Client: The target is an immunoglobulin V-set domain-containing protein from Catarrhini.

Target sequence: MGPLSASLLIFWNSPTTAQVTIEAQPTKVSEGKDVLLLVHNLPKNIAGYIWYKGQIMDLQHYITAYTTDTEMILFGPAYSGRETVYSNASLLIQSVTKNDTGSYTIQIIKRGHRTEGVTGHYTLY

Starting nanobody, numbered sequentially along the chain: QLQLVESGGGLVQAGGSMRLSCAASRNISNYAVGWHRQAPGKQRELVAKIYGEFTYYADSVKGRFTISRDNTKNTVYLQMNSLKVEDTAVYYCAANTVRDFESYWGQGTQVTVSS

Consultant: All the structures and binding changes here are computed, and only experiments could confirm them.

Client: What do Phe54Tyr and Phe101Tyr do to the nanobody?

Consultant: They are predicted to weaken binding, so the starting design remains our reference. There, Phe54 in CDR2 rests against target Phe75, while Phe101 in CDR3 lies on target Ala47, Gly48, Ile50, Thr67 and Ile109. The mutant cannot be placed reliably. An added hydroxyl may be costly on these largely nonpolar surfaces, but either mutation could be responsible.

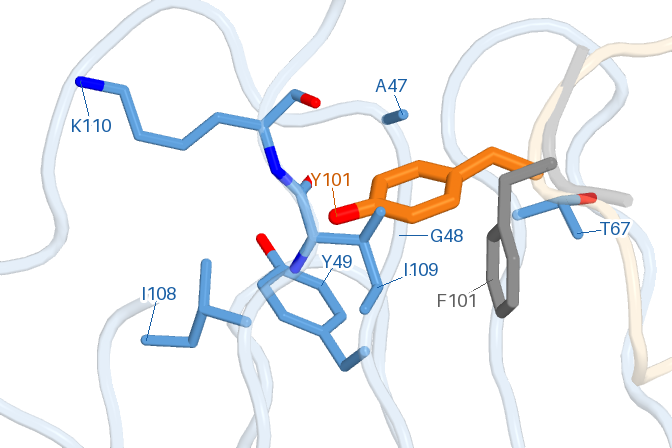
Phe101Tyr laid onto the reference pose, with the old side chain gray, the new one orange and target residues, including Ala47, Gly48 and Ile109, blue. Only one of the repeated predictions is pictured each time, with dashes for its possible hydrogen bonds; the text goes by what most predictions agree on, which may be fewer bonds.

Client: How about Ala32Tyr with Asn96Leu?

Consultant: Binding is predicted to weaken greatly. Ala32 in CDR1 sits against target Met72 and Leu74, and Asn96 in CDR3 touches target Thr67 and hydrogen-bonds to Thr70. The mutant has no dependable pose. Tyrosine may be too large for the space, and leucine's side chain cannot hydrogen-bond, but the effects are not separated.

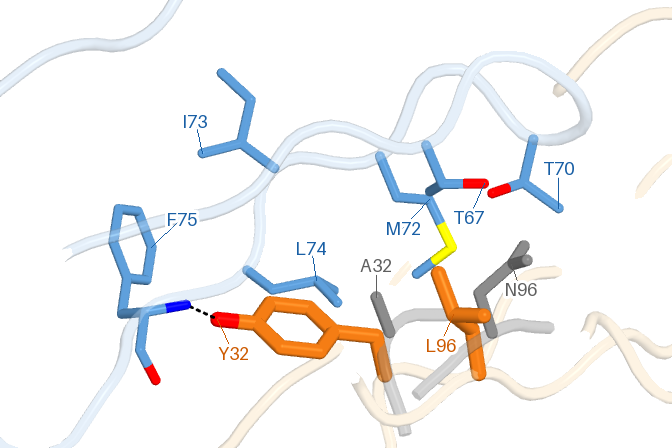
Ala32Tyr and Asn96Leu with target Thr67, Thr70, Met72 and Leu74.

Client: And Thr97Ser with Val98Leu, both in CDR3?

Consultant: This pair is predicted to weaken binding. Threonine and serine alike only graze target Leu74. Val98 meets a hydrophobic patch of target Ile50, Leu59 and Tyr62, whereas leucine loses Leu59. Valine's compact shape may fit better, although serine could share the blame.

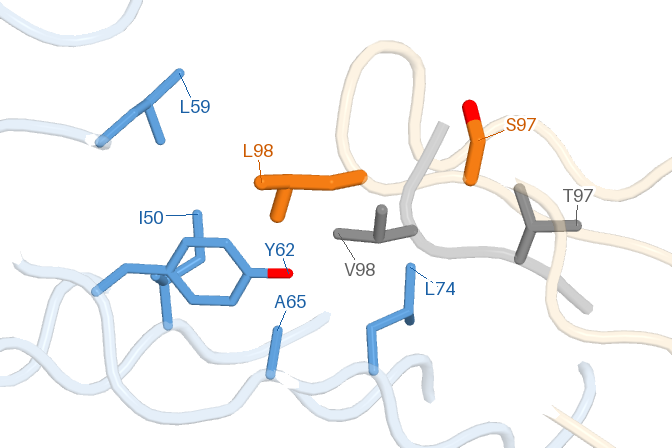
Thr97Ser and Val98Leu with target Ile50, Leu59, Tyr62 and Leu74.

Client: What happens with Val33Trp and Asn96Met?

Consultant: The prediction is much weaker binding. Val33 in CDR1 hardly reaches target Met72, while Asn96 has its hydrogen bond to target Thr70. Both replacements add bulk, and methionine gives up the amide, but without a trustworthy pose the cause stays open.

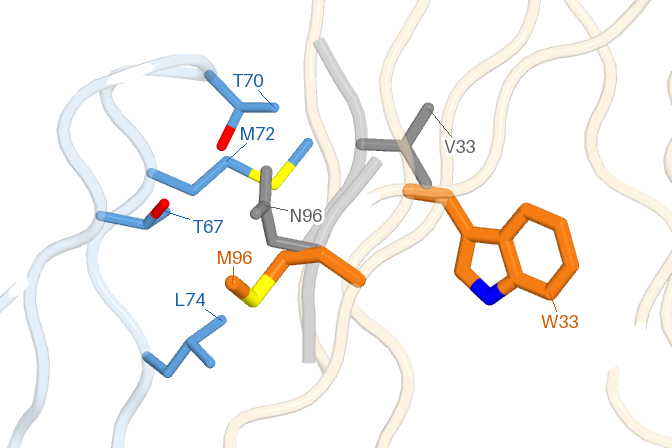
Val33Trp and Asn96Met with target Thr67, Thr70 and Met72.

Client: What about Tyr51Leu with Ala94Lys?

Consultant: Together they are predicted to weaken binding sharply. Tyr51 in CDR2 lies against target Leu74 and Phe75 and hydrogen-bonds to the Phe75 backbone. Ala94 in CDR3 touches target Thr70. The mutant's placement is uncertain. Losing tyrosine's polar ring could hurt, as could putting a long, charged chain where a methyl group fits.

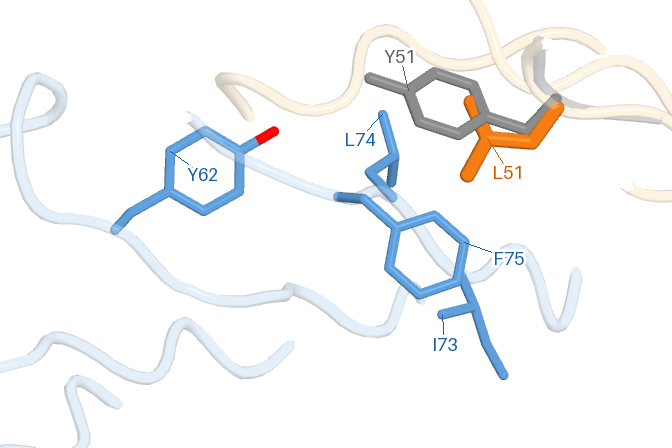
Tyr51Leu laid onto the reference pose, with target Tyr62, Leu74 and Phe75.

Client: How do Tyr51His and Asn96Gln fare?

Consultant: They are predicted to strengthen binding, and this mutant becomes the reference. His51 preserves tyrosine's contacts, including the hydrogen bond to the target's Phe75 backbone. Gln96 hydrogen-bonds to target Thr67 as well as Thr70, plausibly through its longer reach. Elsewhere, binder Leu46 gains contact with target Met72, and binder Lys49 moves its hydrogen bond from the backbone of target Glu71 to that of Ile73. Neither mutation can be credited alone.

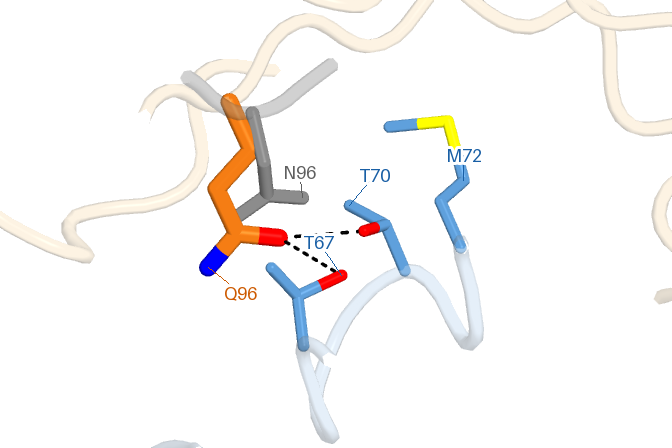
Asn96Gln with target Thr67, Thr70 and Met72.

Client: What about Gly34Arg with Phe101Asp?

Consultant: A large weakening of binding is predicted. Gly34 in CDR1 only brushes target Met72, while Phe101 covers the target surface around Ala47 and Ile50. No reliable pose emerges for the mutant. Aspartate probably suits that nonpolar surface poorly, and arginine may not fit in place of glycine.

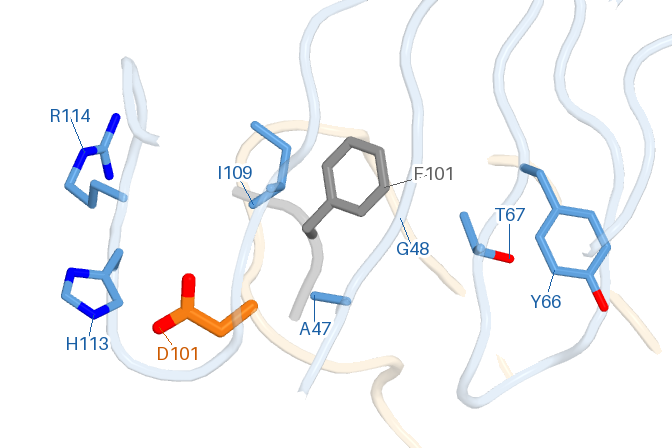
Phe101Asp laid onto the reference pose, with target Ala47, Gly48, Thr67 and Ile109.

Client: And Arg99Asp alone?

Consultant: Predicted binding is essentially unchanged, so the reference keeps arginine. This CDR3 residue skims target Leu59 and Arg114, and aspartate skims only Leu59. Tolerance of a charge reversal suggests that the side chain contributes little.

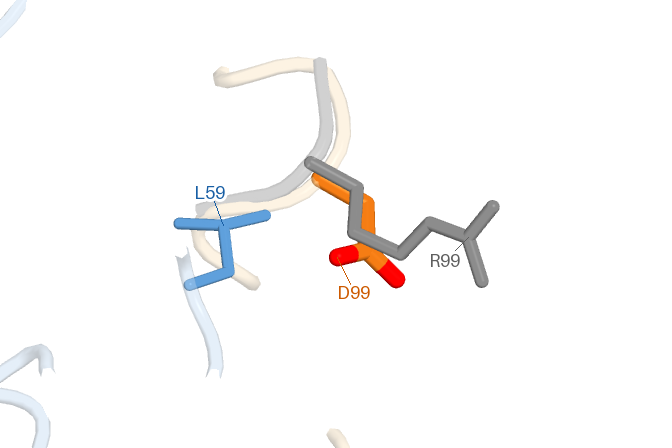
Arg99Asp with target Leu59.

Client: What does Gln96Leu do?

Consultant: It is predicted to weaken binding. Leucine touches target Thr67 and Leu74 but gives up glutamine's hydrogen bonds to Thr67 and Thr70, and binder Ala32 loses contact with target Met72. Leucine's particular shape apparently does not pack well enough to repay those losses.

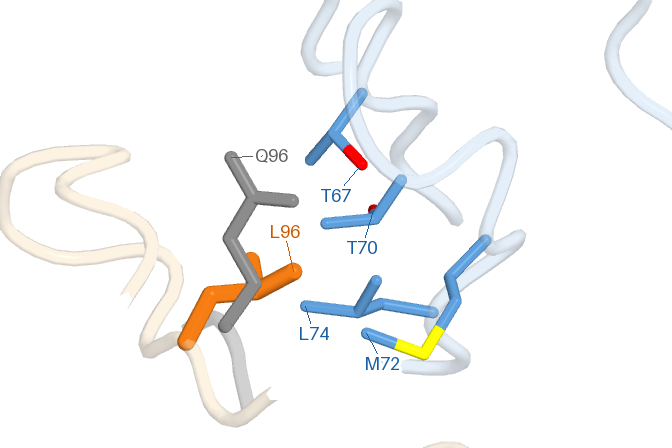
Gln96Leu with target Thr67, Thr70, Met72 and Leu74.

Client: How about Thr97Met?

Consultant: That is predicted to weaken binding greatly. Thr97 makes only glancing contact with target Leu74, and the mutant has no clear placement, so the contacts do not explain it. An effect on the shape of CDR3 is one possibility.

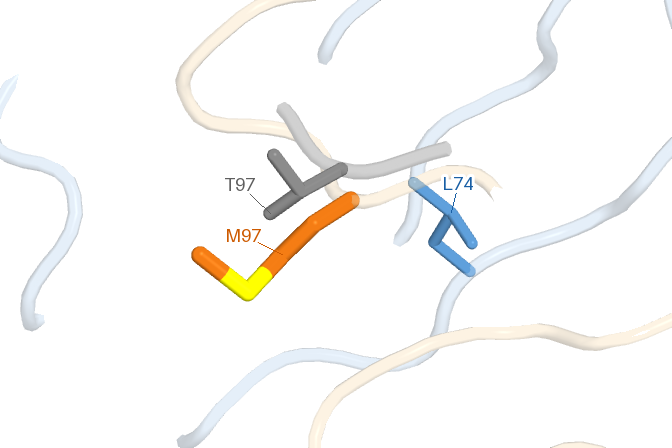
Thr97Met with target Leu74.

Client: And Gly34Thr together with Thr97Met?

Consultant: Again, binding is predicted to be much weaker. The original residues scarcely touch target Met72 and Leu74, respectively, and the mutant's pose is unresolved. Since Thr97Met is so damaging alone, this says little about Gly34Thr.

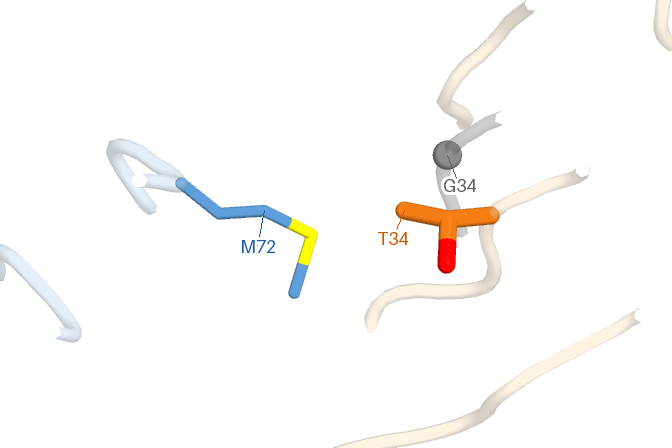
Gly34Thr with target Met72.

Client: What happens with Lys49Ile in CDR2?

Consultant: It is predicted to strengthen binding and joins the reference. Lysine lies against target Met72 and hydrogen-bonds to the Ile73 backbone. Isoleucine gives up that bond and packs against both residues, so a branched hydrocarbon seems to suit this nonpolar stretch of strand better than a charge does. Target Met72 also gains contact with binder His36 while losing binder Ala32 and Leu46, and binder Gln96 now reaches target Leu74.

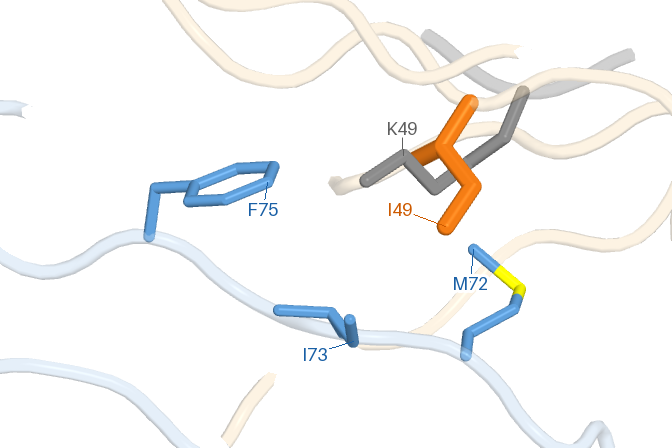
Lys49Ile with target Met72, Ile73 and Phe75.

Client: What about His51Leu?

Consultant: Binding is predicted to weaken sharply. Histidine rests on target Leu74 and Phe75 and hydrogen-bonds to the Phe75 backbone, whereas the leucine mutant cannot be positioned with confidence. Both histidine and tyrosine offer a flat ring with a polar group, and leucine's lack of these is the likely problem.

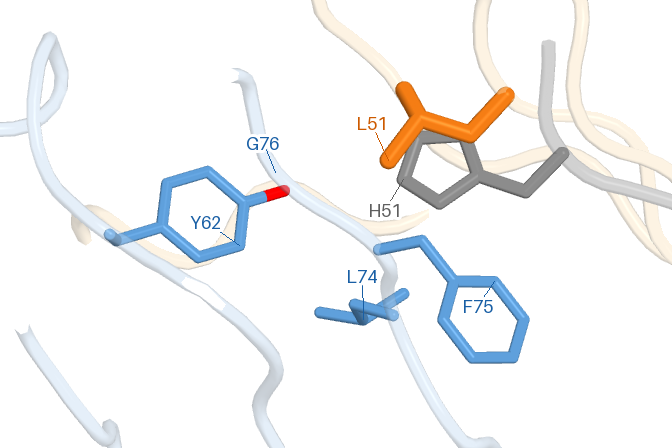
His51Leu with target Tyr62, Leu74 and Phe75.

Client: And Ala32Phe?

Consultant: This too is predicted to weaken binding greatly. Alanine's methyl group sits against target Leu74, and phenylalanine yields no dependable pose. Along with the earlier mutant containing Ala32Tyr, this suggests there is no room for an aromatic ring.

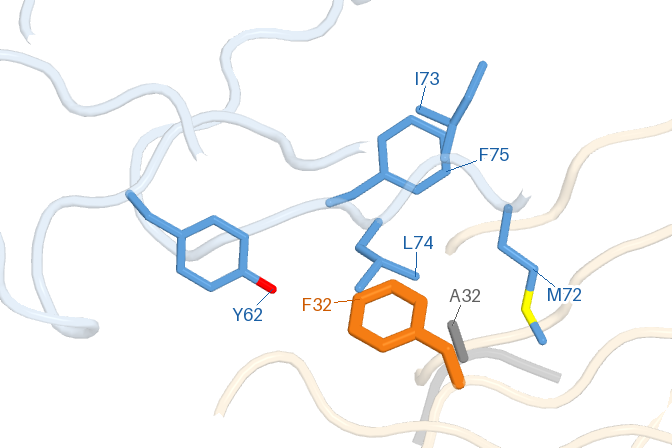
Ala32Phe with target Met72, Leu74 and Phe75.

Client: How does Gln96Val with Arg99Asp fare?

Consultant: The pair is predicted to strengthen binding, and both mutations enter the reference. Valine keeps glutamine's current contacts with target Thr67, Met72 and Leu74 without the hydrogen bond to Thr70. Position 99 stays peripheral, with aspartate brushing target Arg114 as well as Leu59. Because Arg99Asp alone makes little difference in an earlier reference, valine is the likelier source of the gain. Its short, branched shape may fit where leucine's does not, though that comparison predates Lys49Ile.

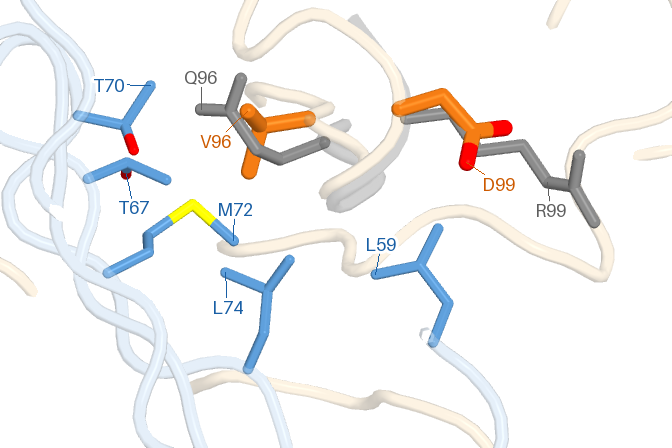
Gln96Val and Arg99Asp with target Leu59, Thr67, Thr70, Met72 and Leu74.

Client: What do Ile49Val and Val96Ile do?

Consultant: They are predicted to weaken binding. The shorter Val49 holds on to target Met72 but loses Ile73, while binder Leu46 regains contact with Met72. Ile96 touches the same target residues as Val96. Lost packing at 49 is a plausible cause, but extra bulk at 96 may also count.

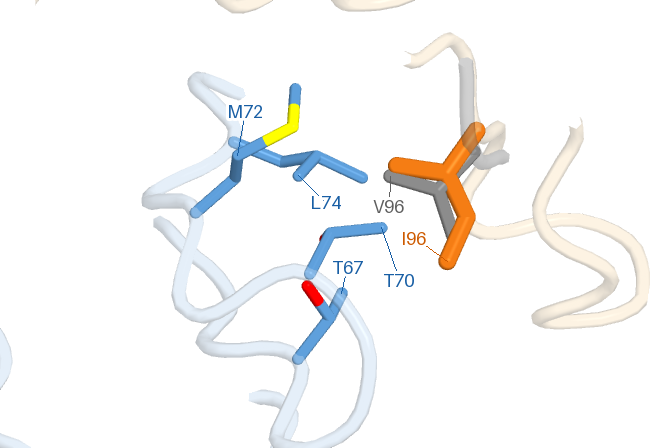
Val96Ile with target Thr67, Met72 and Leu74.

Client: And His51Trp with Asp100Trp?

Consultant: Much weaker binding is predicted. Trp51 contacts target Tyr62, Phe75 and Gly76, but loses histidine's contact with Leu74 and its hydrogen bond to the Phe75 backbone. In CDR3, Trp100 leans on target Arg114, which aspartate only grazes. The nanobody shifts, separating binder Phe54, Val96 and Val98 from target Tyr79, Leu74 and Leu59, respectively. One or both large rings may gain local contact at the expense of the wider fit.

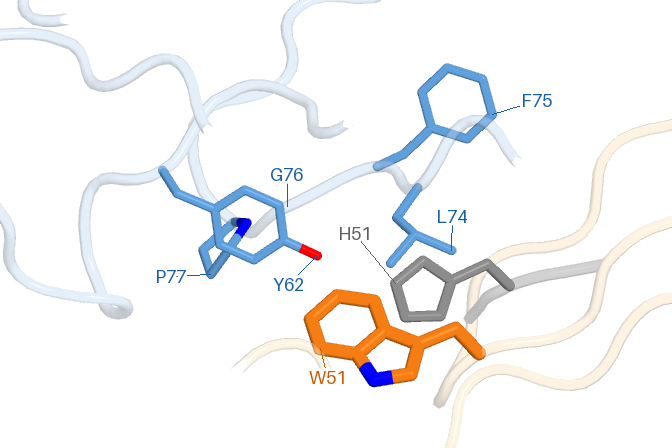
His51Trp with target Tyr62, Leu74, Phe75 and Gly76.

Client: Which design comes out best overall?

Consultant: The one carrying Lys49Ile, Tyr51His, Asn96Val and Arg99Asp relative to the start. It is predicted to bind much more strongly than the starting nanobody, with moderate confidence in the modelled interface.

Its sequence: QLQLVESGGGLVQAGGSMRLSCAASRNISNYAVGWHRQAPGKQRELVAIIHGEFTYYADSVKGRFTISRDNTKNTVYLQMNSLKVEDTAVYYCAAVTVDDFESYWGQGTQVTVSS

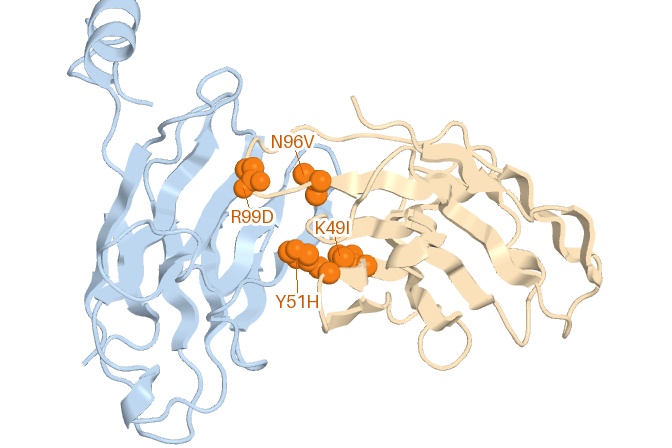
The whole final complex, with the target pale blue, the binder pale orange and side chains that differ from the start as orange spheres.

Client: So what does this target want from a binder?

Consultant: The predictions favor closely fitted, mostly nonpolar packing along the target strand from Met72 to Phe75. On the binder, that means isoleucine at 49 to reach target Met72 and Ile73, a small residue at 32 beside target Leu74, and compact valine at 96 against target Thr67, Met72 and Leu74. At 51, they favor a modest polar ring, such as histidine, that can hydrogen-bond to the target's Phe75 backbone.

Around that core, binder Val98 covers target Ile50, Leu59 and Tyr62, binder Phe101 covers target Ala47, Gly48, Ile50 and Thr67, and binder Phe54 meets target Phe75 and Tyr79. These appear best kept hydrophobic, though the evidence comes only from paired mutations. Framework residues His36 and Trp105 engage target Thr70, and binder Glu102 forms a salt bridge with target Arg114, but no mutant tests their importance.

Binder position 99 seems to accept either charge. The predictions argue against aromatic bulk at 32, leucine at 51 or 96, methionine at 97, and tryptophans at 51 and 100 together. Added hydrophobicity is favored only where its size and shape fit.